# A minibinder for a Xanthomonadaceae histidine phosphatase family protein

The target is a histidine phosphatase family protein from Xanthomonadaceae.

Target sequence: MRILLARHGETPWNAEGRYQGQIDIPLSPIGEAQAQALGARLASVDITRAVASPLSRAQLTAQLALGADRAGMLQTEPDLQEIAHGEWEGLLASEINDKDPSRLKAWREEPDTVLMPGGESLRLVLERSWRGLA

Starting binder sequence: ERRRREVPLGDDRRFEITLREDDDGGYWIRIRYGDDVTIEVFVPDAEDAERIINAVRRLEREIREGNEKNIEKAFKYILWLLIAYAFILLYVD

Folding the sequences together gives this model.
């Protein structure tokens, strides 16, 4: 069994260092180019199933990675959405560090111990992702 | 073809993690579990690749401290942890 996981291409908030969570920020032009390059790499790969979250950055990355001929196989699964960062969404890491330095440190070093304020934990994401693919 | 960077997981041959820079940009992380299962992870950014490798190492330690009956469960947890970081899932045969 072979499974390929591809992270979505860059967004403007990735480039700025802002937390996105479930806010629907589209790919930057660099992100689109990254997805096109991935598509070129995957052109000869026999993909039998493709699943992505409804967030536009994930959808466009998946569509470009599959290419026009295969884009129709893409299934959308809301349970695969990125972790909800809650109150951190839209903030720079520096702004979070000013407000809650110990939680940011824990997120970087022990992420499985953290509940995002107004958001999710990694355990919750794991549970819903498992249901979405079962 | 790129220079392979091997990140040892330990002397246990159950998990092998390799990092590889792609010729057209980005990074490939290959996670092998025995001879039958391969997860390939594409990440456009080196910082994200290092973060994912570290998360997989942490999870592998927890799996090794478990028993043999947890092997399939452990593989599922590695997969779902990687999905939590906003990946697209592609099945390859």

All structures and binding effects described here are computed predictions, and none has been measured.

## The paired strands and their surroundings

The first mutant, D24S+R58D, is a poorer predicted binder than the starting design. Loop position 24 only grazes target A37 with either side chain, while position 58, in the first helix, loses a marginal contact with target E109. Replacing a positive charge with a negative one near that glutamate may be unfavorable, but such faint contacts explain little.

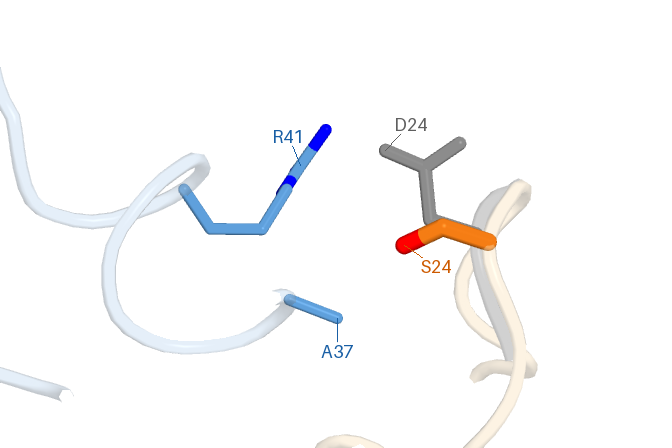
D24S beside target A37 and R41, with the old side chain gray, the new one orange and target residues blue. Throughout, dashed lines are the polar contacts of just the one model drawn; the description keeps to bonds found in a majority of the models.

With R20Y+E40A, predicted binding is reduced. The tyrosine in strand 2 removes a like charge near target R41. The alanine in strand 4 keeps the backbone hydrogen bonds to target I3 and L5 but gives up a salt bridge to target R2, a loss that may outweigh any relief of repulsion.

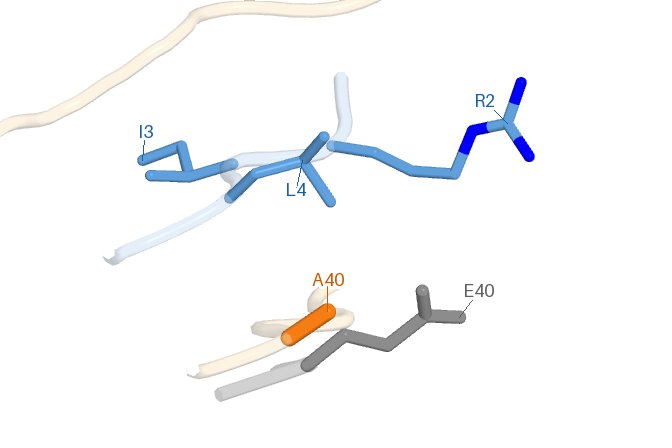
E40A with target R2, I3 and L4.

The modelled interaction gets much weaker with F42V+L90D. In the starting design, F42 in strand 4 rests against target A6 and L38, and L90 in strand 5 against target L4, I47 and A50. The mutant cannot be placed reliably on the target, plausibly because one hydrophobic anchor shrinks while the other becomes a charge that is costly to bury.

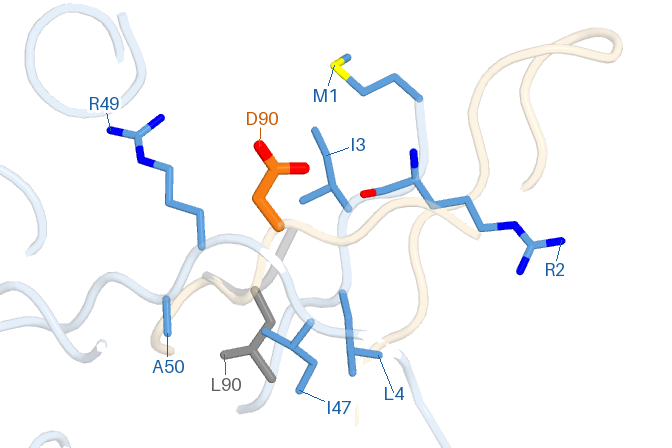
L90D among target residues including L4, I47 and A50.

A84P+Y91E underperforms the starting design in silico. Proline in the second helix lies more closely against target L122 and V125 than alanine does, although it can strain a helix. In strand 5, position 91 loses its packing against target I3 and R49 and its backbone pairing with target T48 and R49. Either substitution could be behind this loosening.

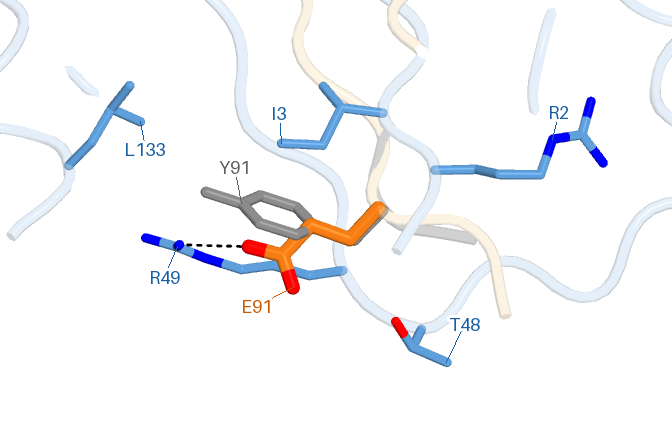
Y91E near target I3, T48 and R49.

Predicted binding is also reduced for I39W+D48Q. The tryptophan in strand 4 extends its packing from target L5 to I3 and W130, but binder D36 loses its backbone bond to target M1. In the first helix, Q48 still touches target R7 without the former salt bridge. The added contacts apparently do not repay these losses.

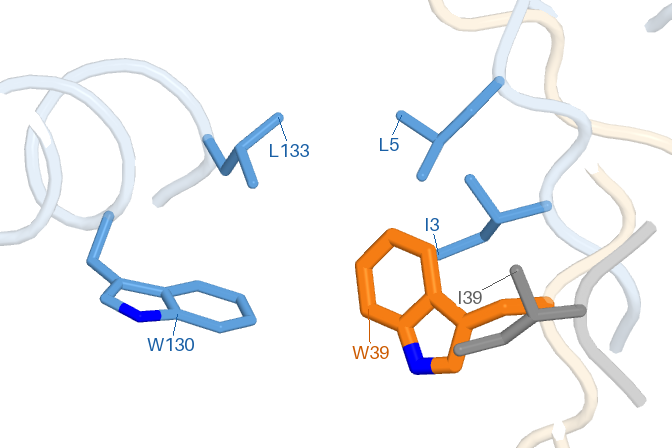
I39W with target I3, L5, W130 and L133.

G26N+K69T is a better predicted binder and becomes the running best. N26 in strand 3 brushes target Q34 and A37, where glycine has no lasting contact, and loop position 69 stays off the interface. Nearby, binder D24 gains a salt bridge to target R41, so the benefit may be indirect, through the positioning of that loop.

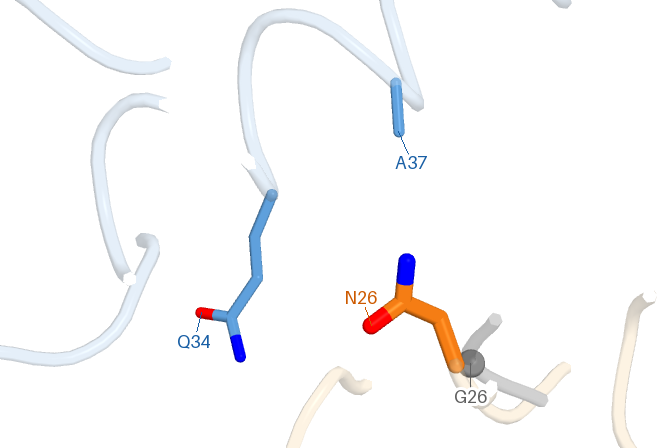
G26N beside target Q34 and A37.

## The second helix and the adjoining strand

The modelled interaction gets stronger with W80R+F87G, and both substitutions are carried forward. Helix position 80 trades packing against target L122 and L126 for a salt bridge to target D112. Loop position 87 gives up contact with target R7 and forms a backbone hydrogen bond to target S53, while binder A84 gains one to target I83. Glycine's flexibility may let the main chain settle here, though its effect cannot be separated from the arginine's.

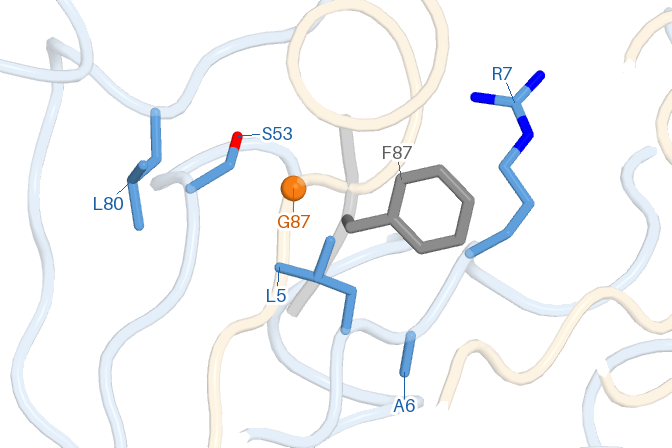
F87G among target residues including R7 and S53.

A55I+L89T outperforms the running best in silico and replaces it. Position 55 in the first helix makes no sustained target contact before or after. In strand 5, threonine, a good strand former, loses target I3 but retains target L5 and L133 and the backbone bond to V51. Binder L79 and R80 now lie against target W130, and binder L81 against target L122. This packing may more than offset the salt bridges lost by binder D48 and R80.

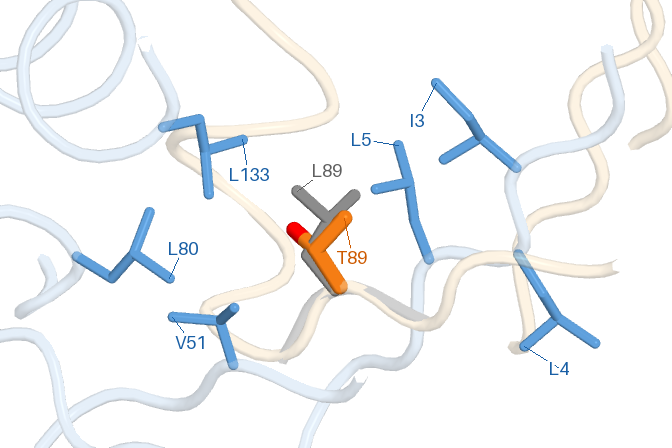
L89T near target I3, L5, V51 and L133.

L82V+D93Y is a far poorer predicted binder. Helix position 82 only skims target L5 in either form. The larger change is at the terminus, where D93 pairs with the backbone of target D46 and touches T48, whereas tyrosine turns to target R2 and V45. The strand's end may be pulled out of place, though valine's low helix propensity could also contribute.

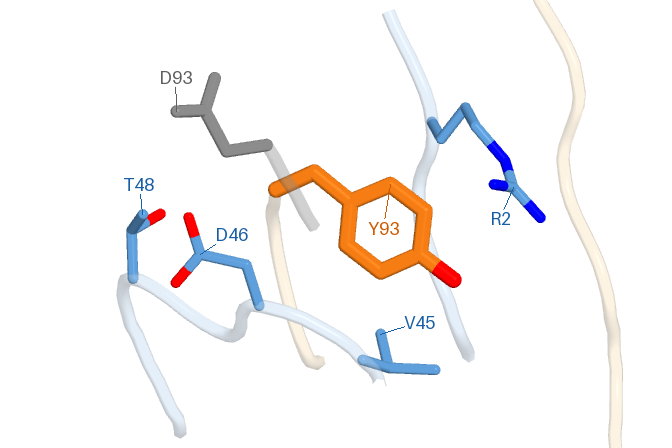
D93Y with target R2, V45, D46 and T48.

With Y77W+L82H, both in the second helix, predicted binding is sharply reduced. Y77 hydrogen-bonds to target D112 and lies against target L126, and tryptophan keeps neither contact. H82 reaches target L80, where leucine only grazes target L5, but brings a polar ring into nonpolar surroundings. Binder R80, L81 and I83 also lose packing, suggesting that the helix sits less well.

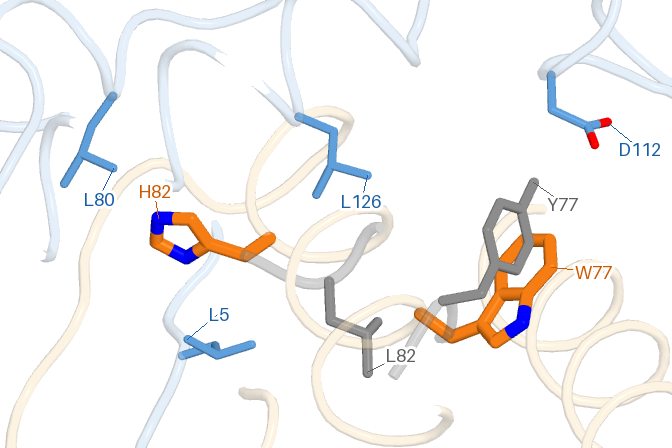
Y77W and L82H with target L5, L80, D112 and L126.

## The loops near target H8

P44Q+G87I weakens the modelled interaction. In the loop after strand 4, glutamine replaces proline's packing against target R7 with hydrogen bonds to the backbone of target R7 and H8. I87 keeps the bond to target S53 and adds packing against target S53, A58 and E82. These gains do not explain the result; losing proline's rigidity or glycine's freedom might.

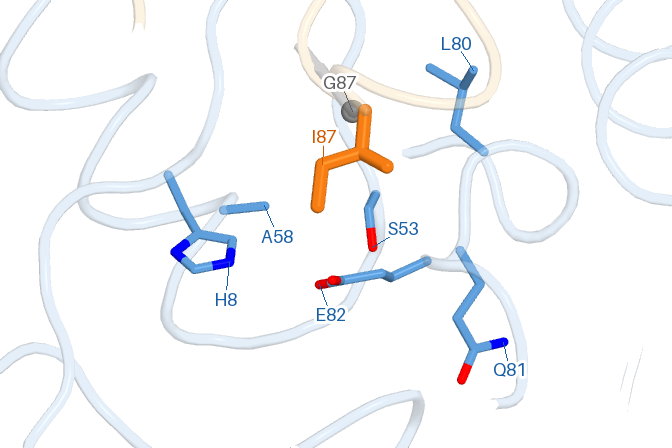
G87I near target H8, S53, A58 and E82.

R80W+G87I underperforms by a wide margin in silico. The restored tryptophan touches target L126 as well as W130, but binder L79 and I83 both lose their hold on target W130. I87 again adds contacts, now including target H8. Both mutants carrying G87I fare poorly, consistent with a turn that prefers glycine, although neither isolates it.

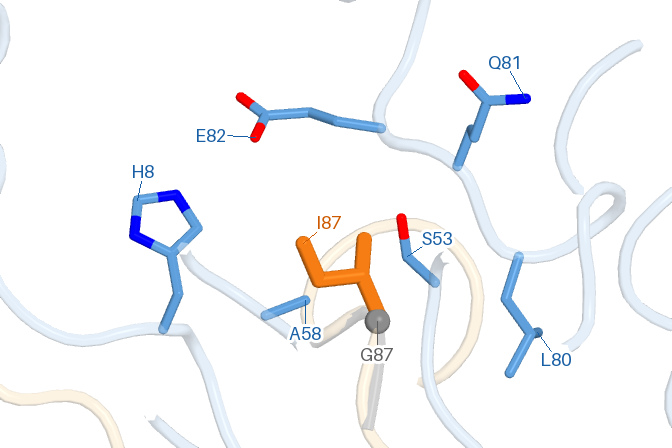
G87I, here paired with R80W, near target H8, S53, A58 and E82.

## Side chains along the sheet and helices

Predicted binding is greatly reduced by W28P+L79M. W28 in strand 3 covers target L4 and L38, whereas proline merely grazes target R41 and lacks the amide hydrogen used in strand pairing. In the second helix, methionine fails to keep leucine's contact with target W130. Hydrophobic packing is thus lost at separate sites, and both may matter.

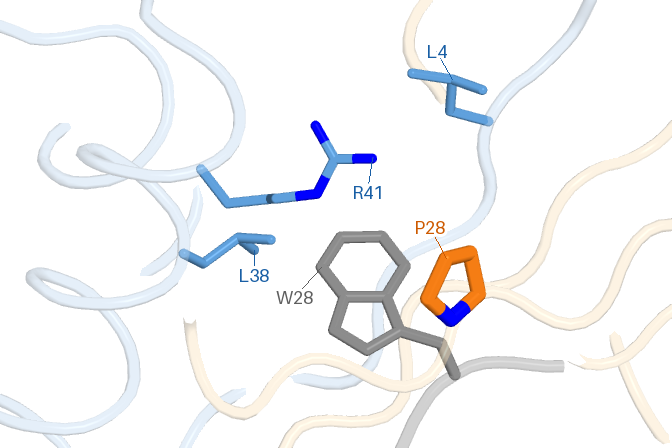
W28P with target L4, L38 and R41.

Y85F+Y91E leaves predicted binding essentially unchanged and is not kept. F85 in the second helix preserves the packing and backbone hydrogen bond to target R7, so the hydroxyl appears dispensable. E91 loses target I3 but forms a salt bridge to target R49 and, this time, keeps its backbone pairing. The earlier result with A84P+Y91E may therefore reflect the proline or the different surrounding sequence.

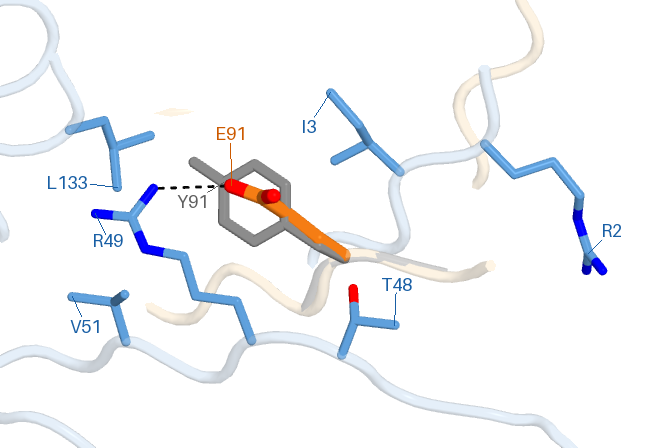
Y91E beside target residues including I3, T48 and R49.

Y77H+I83S, in the second helix, is a poorer predicted binder. Histidine loses the tyrosine's contacts with target D112 and L126. I83 nestles among target L5, W130 and L133, while the small, polar serine hardly reaches that patch. Each substitution plausibly loosens the helix's grip.

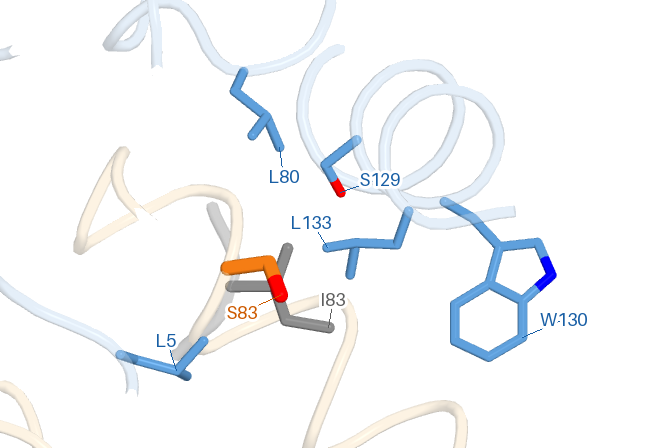
I83S near target L5, L80, W130 and L133.

For E40H+R58F, the modelled interaction gets far weaker. H40 keeps the backbone pairing of strand 4 and touches target L4, but loses the salt bridge to target R2. F58 loses arginine's slight contact with target E109. Together with R20Y+E40A, this points to a useful negative charge at position 40, although both mutants that replace R58 also fare poorly.

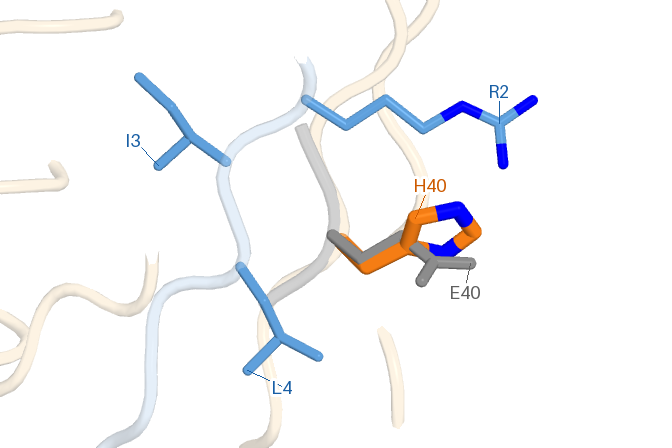
E40H with target R2, I3 and L4.

F42L+I83S strongly underperforms in silico. The F42 ring lies against target A6, Q34 and L38. Leucine, though hydrophobic, loses that packing and the backbone bond to target R7, and binder W28 and P44 lose contacts too. S83 again gives up the packing around target W130. The drop exceeds that of Y77H+I83S, suggesting an important role for the ring.

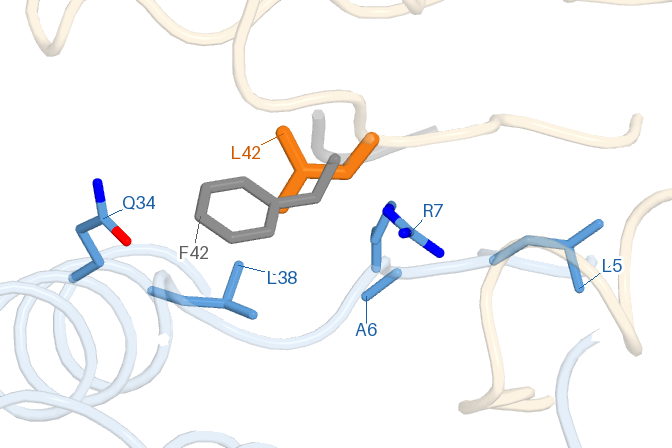
F42L with target L5, A6, R7, Q34 and L38.

F42L+D93G is likewise a much poorer predicted binder. L42 again retains only its backbone bond to target L5. The terminal glycine still pairs with target D46 but has no side chain to rest against target D46 and T48. Every mutant that replaces F42 shows a large drop, which implicates this position without isolating it.

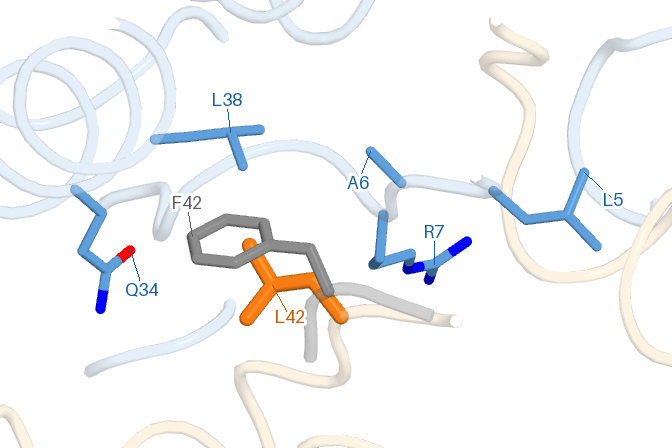
F42L, here paired with D93G, near target A6, Q34 and L38.

With D23E+Y91M, predicted binding stays about level, and the running best is retained. Either acid at loop position 23 only brushes target R41. Methionine loses tyrosine's side-chain hydrogen bond to target R49 but preserves the backbone pairing and the packing against target I3 and R49, so an aromatic ring seems unnecessary here.

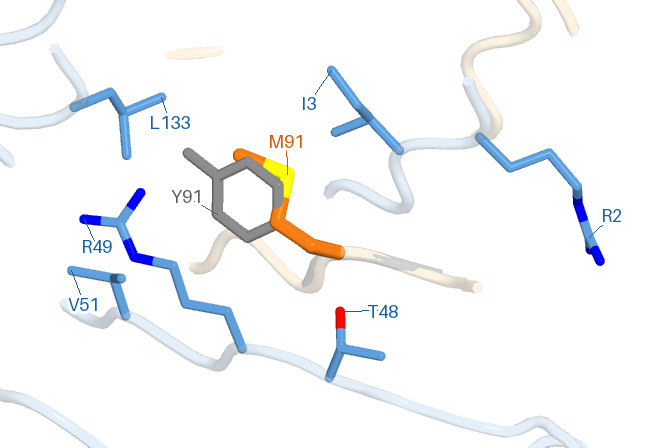
Y91M near target I3, T48 and R49.

## The whole interface

The best design overall carries G26N+K69T, W80R+F87G and A55I+L89T. It is a far better predicted binder than the starting design, and its interface is modelled with confidence.

Final binder sequence: ERRRREVPLGDDRRFEITLREDDDGNYWIRIRYGDDVTIEVFVPDAEDAERIINIVRRLEREIREGNETNIEKAFKYILRLLIAYAGITLYVD

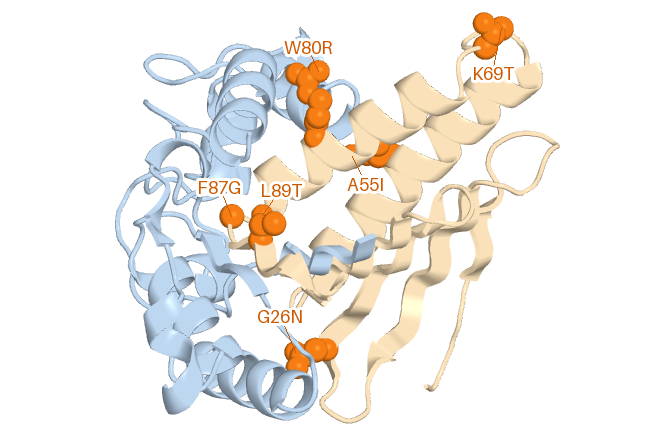
The final complex, with the target pale blue, the binder pale orange and side chains that differ from the start as orange spheres.

The predictions favor a binder whose strands 4 and 5 pair along both sides of target residues M1 to R7, with strand 5 also bonding to the target stretch from D46 to V51. Because substitutions come in pairs, individual preferences are inferences. They point to aromatic side chains at binder positions 28 and 42 against target L38, and aliphatic ones at 83 and 90 for the patches around target W130 and I47. They also favor tyrosine at 77 facing target D112, glutamate at 40 facing target R2, glycine at 87 beside target S53, and aspartate at 93. Position 85 accepts phenylalanine, and 91 accepts methionine or glutamate provided the backbone pairing survives.

The predictions disfavor shrinking the hydrophobic anchors or making them polar, putting proline into the contacting strands or helix, and adding bulk at 87. Extra contacts alone do not ensure better predicted binding: the favored designs keep the strands paired and the second helix seated against the target.